# Fitting a minibinder to a DNA breaking-rejoining protein

How can a binder cover exposed nonpolar side chains while satisfying the polar groups between them? The target, a DNA breaking-rejoining protein, poses this problem with a site that mixes methionines and aromatic rings with acidic loops and open backbone. The binder is a 91-residue minibinder that meets it with strands and loops. All structures and binding effects here are computed, not measured.

Target sequence: MTKWIGAVLGAGLALVAQGAAAQQSEDVSFAPGNYGTMITGMIVGHEYRDYRLGAQAGQELFVDLKVTQTDGFGIAYLNILPPGSDDVAIYVGSMDEDSTETVPLPEDGTYTIRVYLMGNDRDAGASVSYAIDVSIQ

Starting binder: MRFRGEEVSAEEFEEVLRELQEVLGADSPDEALEMLRQGRGPKIEALLRPDYFLAAVQFPDEEGDQETIRVKQDFRTGKFYSRRTRRRKAA

A model of the two together, with the target as the first chain:
């Protein structure tokens, strides 16, 4: 009953259930300078994670997503949503097999970088850890 | 946004749609195309714009590797584009 030997590690069932419903949102602050920041995180299955950052029209947002650890295929992508959007994106990472792009920003406001899984990783509940290099210039 | 797919003939695009028909469980290639345009289905991500659409379909192949088929249809030129990639499971 309270025995969680190998099953404690497999008790990720509770994490999977939590991850399946959870949306996480974080604000990202860039230090002044010529370098961006690196965002790290982990998502499981149907989870997604939002990173919010402020920008001005005419700036360009560079993103480069890499999978750092996974028990799946590493099918992670990011989308960039313009201010005020909850779904429609100006960059759809699943269309970009390299997951690297410099995206012109058309508006002032808060943009969202949304990280998510697709394919077998999403459907099988795989765990994917990632790193995103981001910069605004 | 960059699309790395190569232009394909209408006949080649029809062959892609027939494969996607089976992957998506669509009743016809035309229904598969409509599913792609609308992003209808858990295997599809799509982006529809006035002058083109893009879609990506992710699915396992027979060996269990992750297949991705990406397509574009340019409405202004009538041209079709396609690209397939495959990813093996991480070590």
């Amino acid at each position: 009953m309270t025995k969680w030997i190998g099953a404690v590690l497999g008790a990720g069932l509770a994490l999977v259930a939590q991850g399946a419903a959870a949306q996480q949102s974080e604000d990202v602050s860039f230090a002044p300078g010529n370098y961006g920041t690196m965002i790290t995180g982990m998502i499981v299955g149907h989870e997604y994670r939002d990173y919010r950052l402020g920008a001005q029209a005419g700036q360009e947002l560079f993103v480069d997503l890499k999978v750092t650890q996974t028990d799946g295929f590493g099918i992670a992508y990011l989308n960039i949503l313009p201010p005020g959007s909850d779904d429609v994106a100006i960059y759809v990472g699943s269309m970009d097999e390299d997951s690297t792009e410099t995206v012109p920003l058309p508006e002032d406001g808060t943009y969202t970088i949304r990280v998510y899984l697709m394919g077998n990783d999403r459907d099988a509940g795989a765990s994917v850890s990632y790193a995103i290099d981001v910069s605004i210039q | 946004m960059r699309f790395r797919g190569e232009e394909v003939s209408a006949e080649e695009f029809e062959e892609v749609l027939r494969e996607l028909q089976e992957v998506l469980g669509a009743d016809s290639p035309d229904e598969a195309l409509e599913m792609l345009r609308q992003g209808r289905g858990p295997k599809i991500e799509a982006l529809l714009r006035p002058d083109y659409f893009l879609a990506a379909v992710q699915f396992p192949d027979e060996e269990g590797d992750q297949e991705t088929i990406r397509v574009k249809q340019d409405f202004r030129t009538g041209k079709f584009y396609s690209r397939r990639t495959r990813r093996r499971k991480a070590a």

Substitutions are always in the binder, and target residues are labelled as such. Each mutant is compared with the baseline, the best design so far.

## The terminal loops

Binder M1 rests against target Y91 and M95. Is predicted binding impaired by M1Q?

Prediction: Not at all; it is greatly enhanced, and this mutant becomes the baseline. Q1 leaves target M95, stays against target Y91 and hydrogen-bonds to the backbone of target V92. Binder R4 also gains a hydrogen bond to the target T100 backbone. Glutamine probably helps by combining methionine's reach with a polar tip.

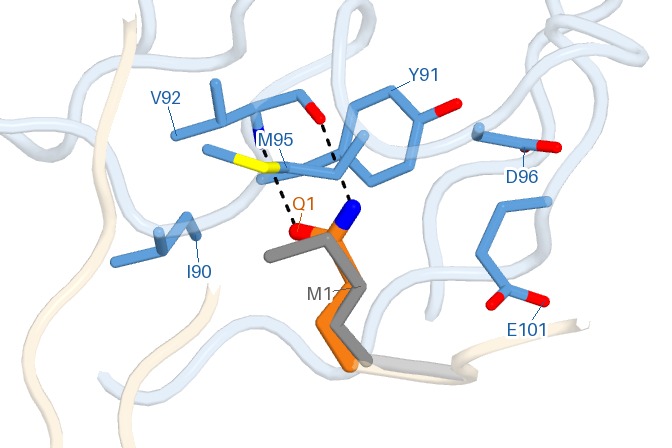
M1Q near target Y91, V92 and M95, with the old side chain gray, the new one orange and target residues blue. In every panel, a dashed line is a polar contact in that particular model; the discussion ignores those that don't recur across predictions.

Binder R88, in the C-terminal loop, only grazes target F73. Does R88K push predicted affinity up or down?

Prediction: Neither direction, it seems, so the baseline stands. Lysine keeps the charge and the same glancing contact, suggesting that little is at stake in this exchange.

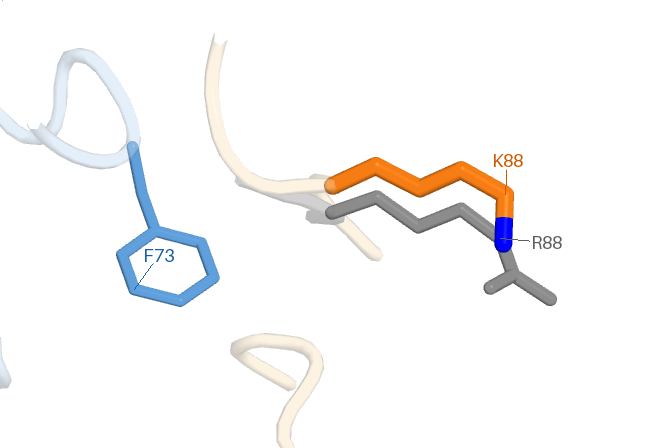
R88K beside target F73.

## The sheet face and its adjoining loops

Binder K43, in a loop, brushes target M118. Binder Q58, on strand 2, lies against target Y77 and M118 and hydrogen-bonds to that tyrosine. Does K43N/Q58E represent an improvement in modelled binding?

Prediction: Yes, an improvement, and both substitutions join the baseline. N43 settles against target M118 and G119, hydrogen-bonding to the target's G119 backbone and D123. E58 keeps the glutamine's contacts and adds target I75, while binder P42 loses its backbone bond to target R122. The new contacts may outweigh the losses, but neither substitution can be credited alone.

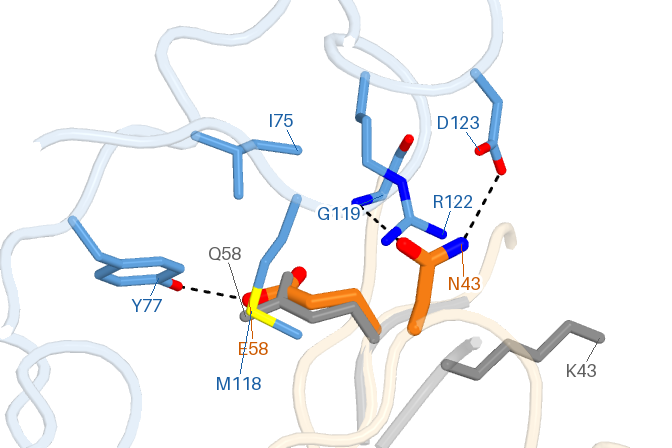
K43N/Q58E with target I75, Y77, M118, G119 and D123.

Binder A56, on strand 2, sits against target S94 and M95. Is computed binding impaired by A56L?

Prediction: No, it is preserved, and the baseline keeps alanine. Leucine additionally reaches target M118, but binder R2 loses its salt bridge to target E101 and binder N43 its bond to target G119. Gains and losses may cancel.

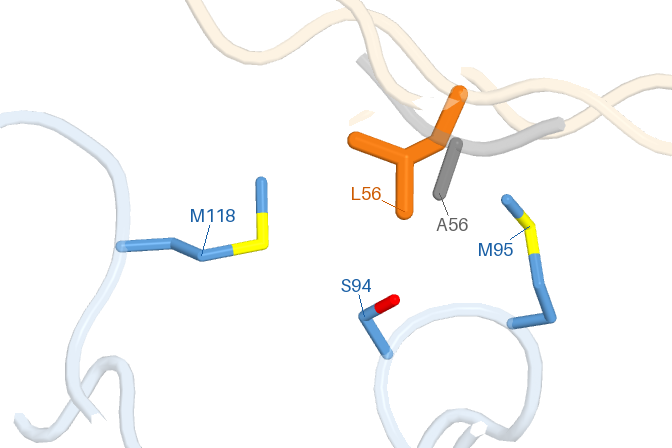
A56L with target S94, M95 and M118.

Binder N43 touches target M118 and hydrogen-bonds to target G119 and D123. Would you expect N43V to push affinity up or down?

Prediction: Far down, and N43 stays. No reliable bound arrangement emerges, so there are no new contacts to inspect. Valine's side chain cannot form hydrogen bonds, but that alone does not establish the cause.

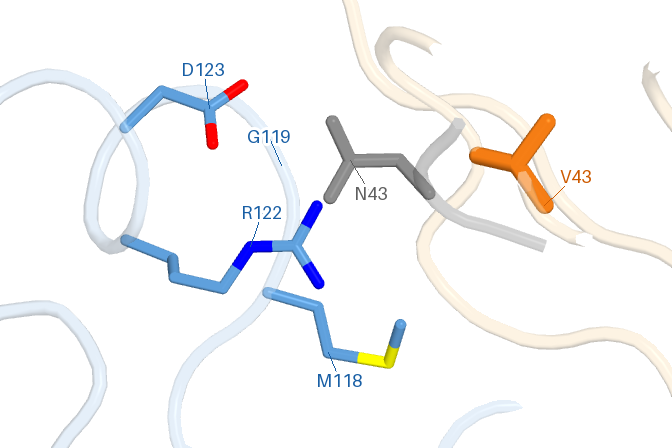
N43V with target M118, G119, R122 and D123.

Binder E45, on strand 1, contacts target S94, Y116 and M118, while binder K89, in a loop, lies against target G72 and F73. Does E45I/K89V improve predicted binding?

Prediction: No, it is a large regression, and the baseline is unchanged. The complex cannot be modelled with confidence. Short, branched side chains may fit poorly where flexible, charged ones sit, though either substitution could be responsible.

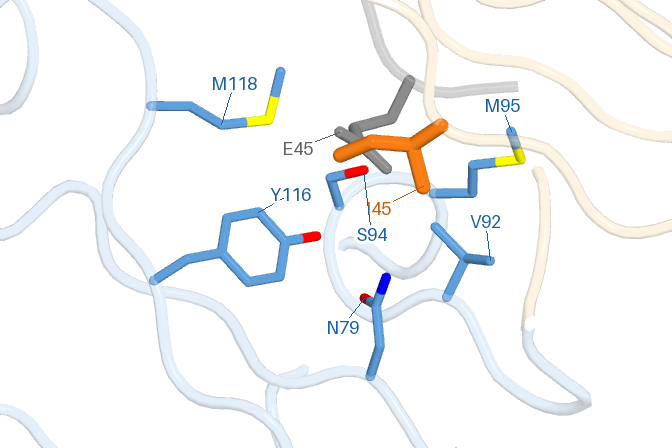
E45I with target S94, M95, Y116 and M118.

Binder A46, on strand 1, skims target V92 and M95, and binder L54, on strand 2, presses against that methionine. Is modelled binding impaired by A46L/L54E?

Prediction: Yes, impaired, and neither substitution is kept. L46 remains marginal, and E54 hardly reaches target M95. Replacing a nonpolar partner of methionine with a carboxylate is a plausible cost, although this pair does not isolate it.

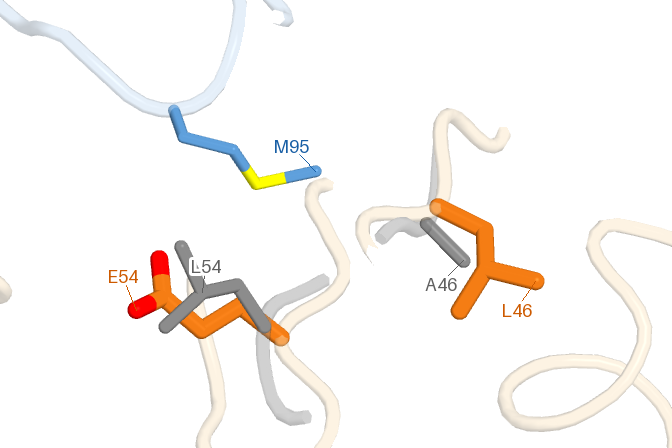
A46L/L54E beside target M95.

Binder R70, on strand 3, hydrogen-bonds to target Y77 and the target S94 backbone and lies along target M95 and E97. Binder K89 covers target G72 and F73. In your view, does R70Y/K89R move computed affinity up or down?

Prediction: Sharply down, so the baseline holds. The mutant has no dependable placement on the target. Tyrosine probably cannot reproduce arginine's bridging hydrogen bonds, but position 89 also changes in E45I/K89V and remains a suspect.

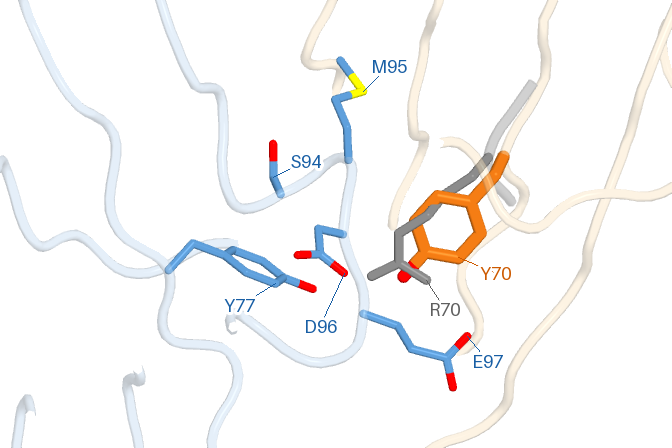
R70Y with target Y77, S94, M95 and E97.

Binder E58 nestles among target I75, Y77 and M118, hydrogen-bonding to the tyrosine. Is E58K an improvement in predicted binding?

Prediction: No, a severe regression, and E58 stays. Lysine touches the same residues but loses the hydrogen bond. Glutamine and glutamate can both accept a bond from the tyrosine hydroxyl, whereas charged lysine cannot, which may explain the drop.

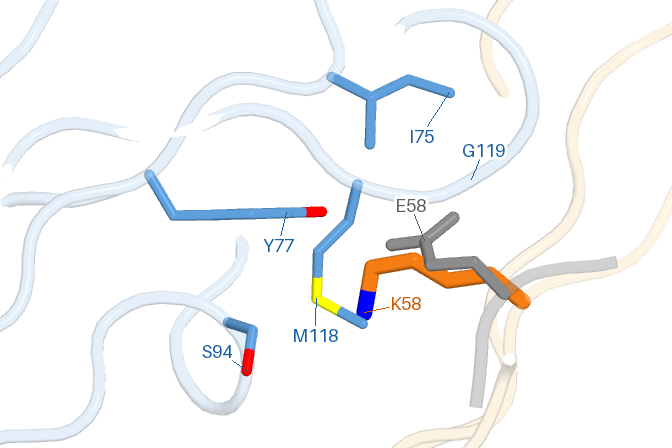
E58K with target I75, Y77 and M118.

Binder L54 leans on target M95. Does L54V impair modelled binding?

Prediction: Yes, it does, and leucine is retained. Valine still contacts target M95, so the contacts alone do not explain the loss. Leucine's longer reach may give a snugger fit.

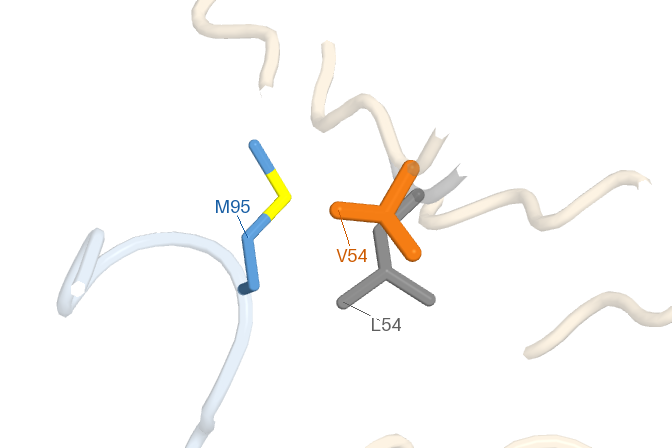
L54V beside target M95.

Binder N43 still meets target M118, G119 and D123. Which way would you expect N43I to push affinity?

Prediction: Neither way, apparently, and the baseline keeps N43. Isoleucine makes no lasting target contact, but binder P42 regains its backbone bond to target R122, perhaps compensating. Asparagine's hydrogen bonds thus look dispensable, and why the similar valine fares so badly is unexplained.

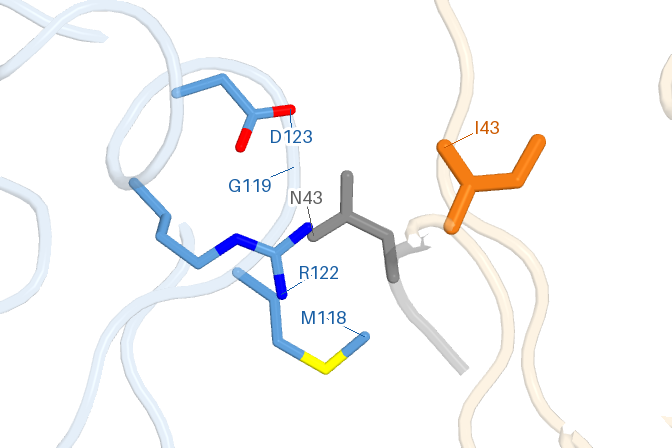
N43I with target M118, G119, R122 and D123.

Binder L47, on strand 1, touches target V92. Does L47V represent an improvement in computed binding?

Prediction: Yes, an improvement, and it is carried forward. V47 contacts both target V92 and M95, while binder R2 and R4 gain hydrogen bonds to target E101 and T100, respectively. Valine suits strands and may seat this one better against the nonpolar patch.

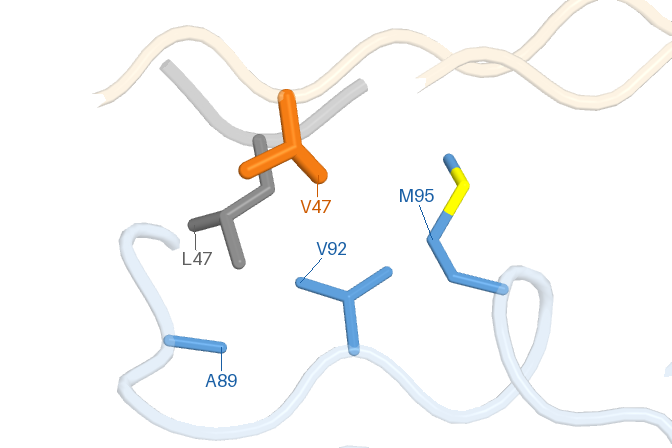
L47V with target A89, V92 and M95.

## The rim of the interface

Binder P60, on strand 2, has no persistent target contact, and binder T85, on strand 4, rests on target E97. Is predicted binding impaired by P60L/T85S?

Prediction: Not at all; it is enhanced, and both enter the baseline. L60 reaches target F73 and N120, while S85 only grazes target E97. The added packing is a likely contributor, though neither substitution is tested alone.

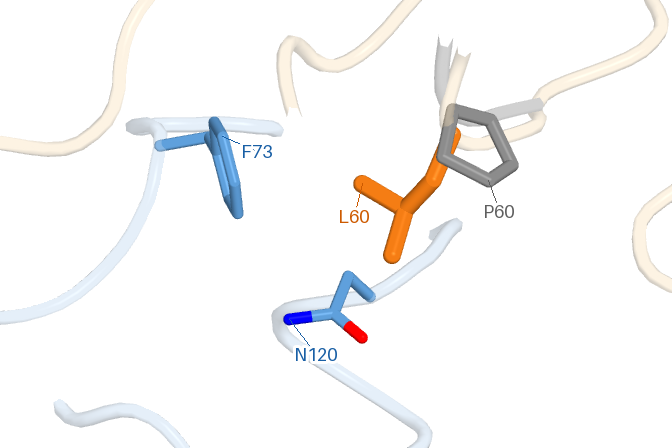
P60L with target F73 and N120.

Binder R4, in the N-terminal loop, forms salt bridges with target D96 and D98 and hydrogen-bonds to the target T100 backbone. Does R4K send modelled affinity up or down?

Prediction: Neither, it seems, so R4 remains. Lysine preserves these bonds while its packing shifts from target D98 to D96, suggesting that either positive side chain serves.

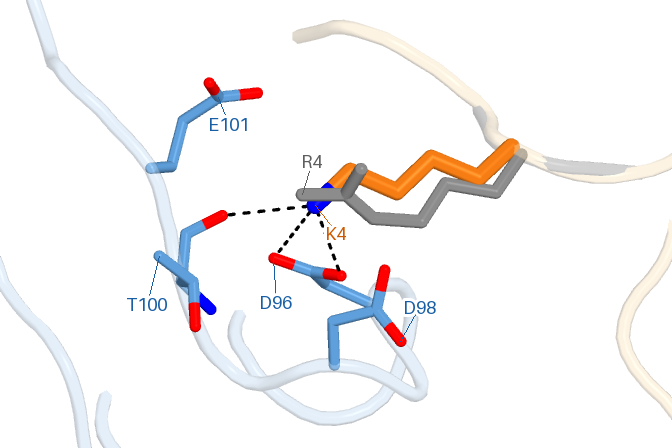
R4K with target D96, D98 and T100.

Binder R49, on strand 1, hydrogen-bonds to the target A89 backbone, and binder R87, on strand 4, lies across target F73 and I75. Does R49D/R87Y improve computed binding?

Prediction: No, a regression, and the pair is dropped. Y87 keeps the packing, but D49 loses steady contact, and binder N43 loses its bonds to target G119 and D123. Removing positive charges near an acidic target may also hurt, but the substitutions' effects cannot be separated.

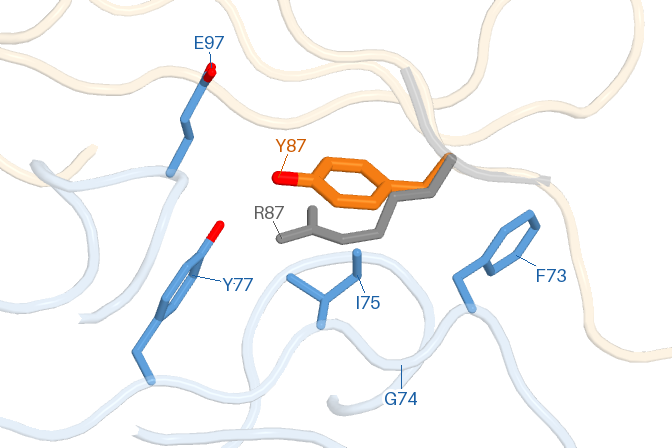
R87Y with target F73, G74 and I75.

Binder N43 now hydrogen-bonds to the target's G119 backbone, R122 and D123. Is predicted binding impaired by N43S?

Prediction: No, it is preserved, and the baseline stays as it is. Serine only brushes target M118, G119 and R122, again suggesting that asparagine's bonds bring little net benefit.

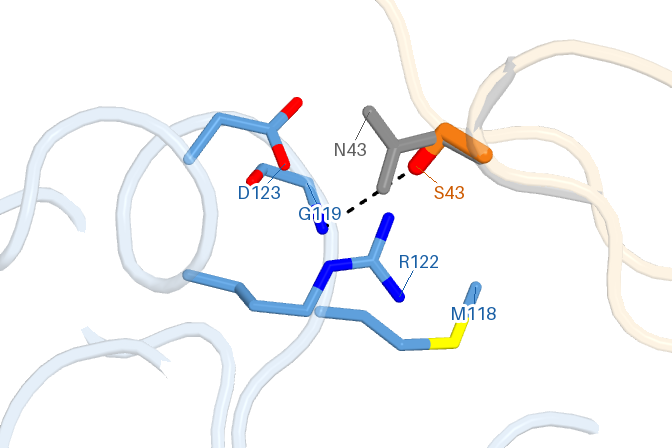
N43S with target M118, G119, R122 and D123.

## The whole interface

The best design carries M1Q/K43N/L47V/Q58E/P60L/T85S. It is predicted to bind far better than the starting binder, and its interface is modelled with confidence.

Final binder: QRFRGEEVSAEEFEEVLRELQEVLGADSPDEALEMLRQGRGPNIEAVLRPDYFLAAVEFLDEEGDQETIRVKQDFRTGKFYSRRSRRRKAA

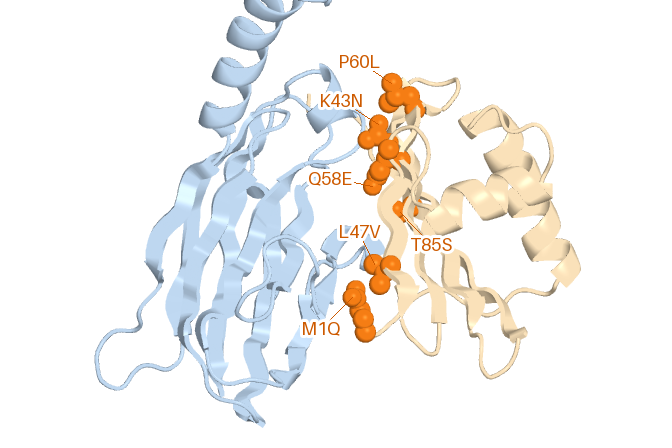
The final complex, with the target pale blue, the binder pale orange and side chains that differ from the start as orange spheres.

At the center, the predictions favor well-fitted nonpolar side chains against target V92 and M95: valine at binder position 47 and leucine at 54, with alanine sufficient at 56. Target Y77 appears to want a hydrogen-bond acceptor at binder position 58, where lysine is best avoided.

Around the rim, they favor glutamine at binder position 1 for the target V92 backbone, and accept arginine or lysine at 4 for target D96 and D98. Leucine at binder position 60, against target F73, is favored together with serine at 85. Binder position 43 tolerates asparagine, serine or isoleucine, but not valine.

The predictions also favor keeping binder E45, R49, R70, R87 and K89, although that evidence comes only from paired substitutions. These long, charged side chains supply packing or hydrogen bonds in the modelled complex, so trading them for short or aromatic ones looks risky.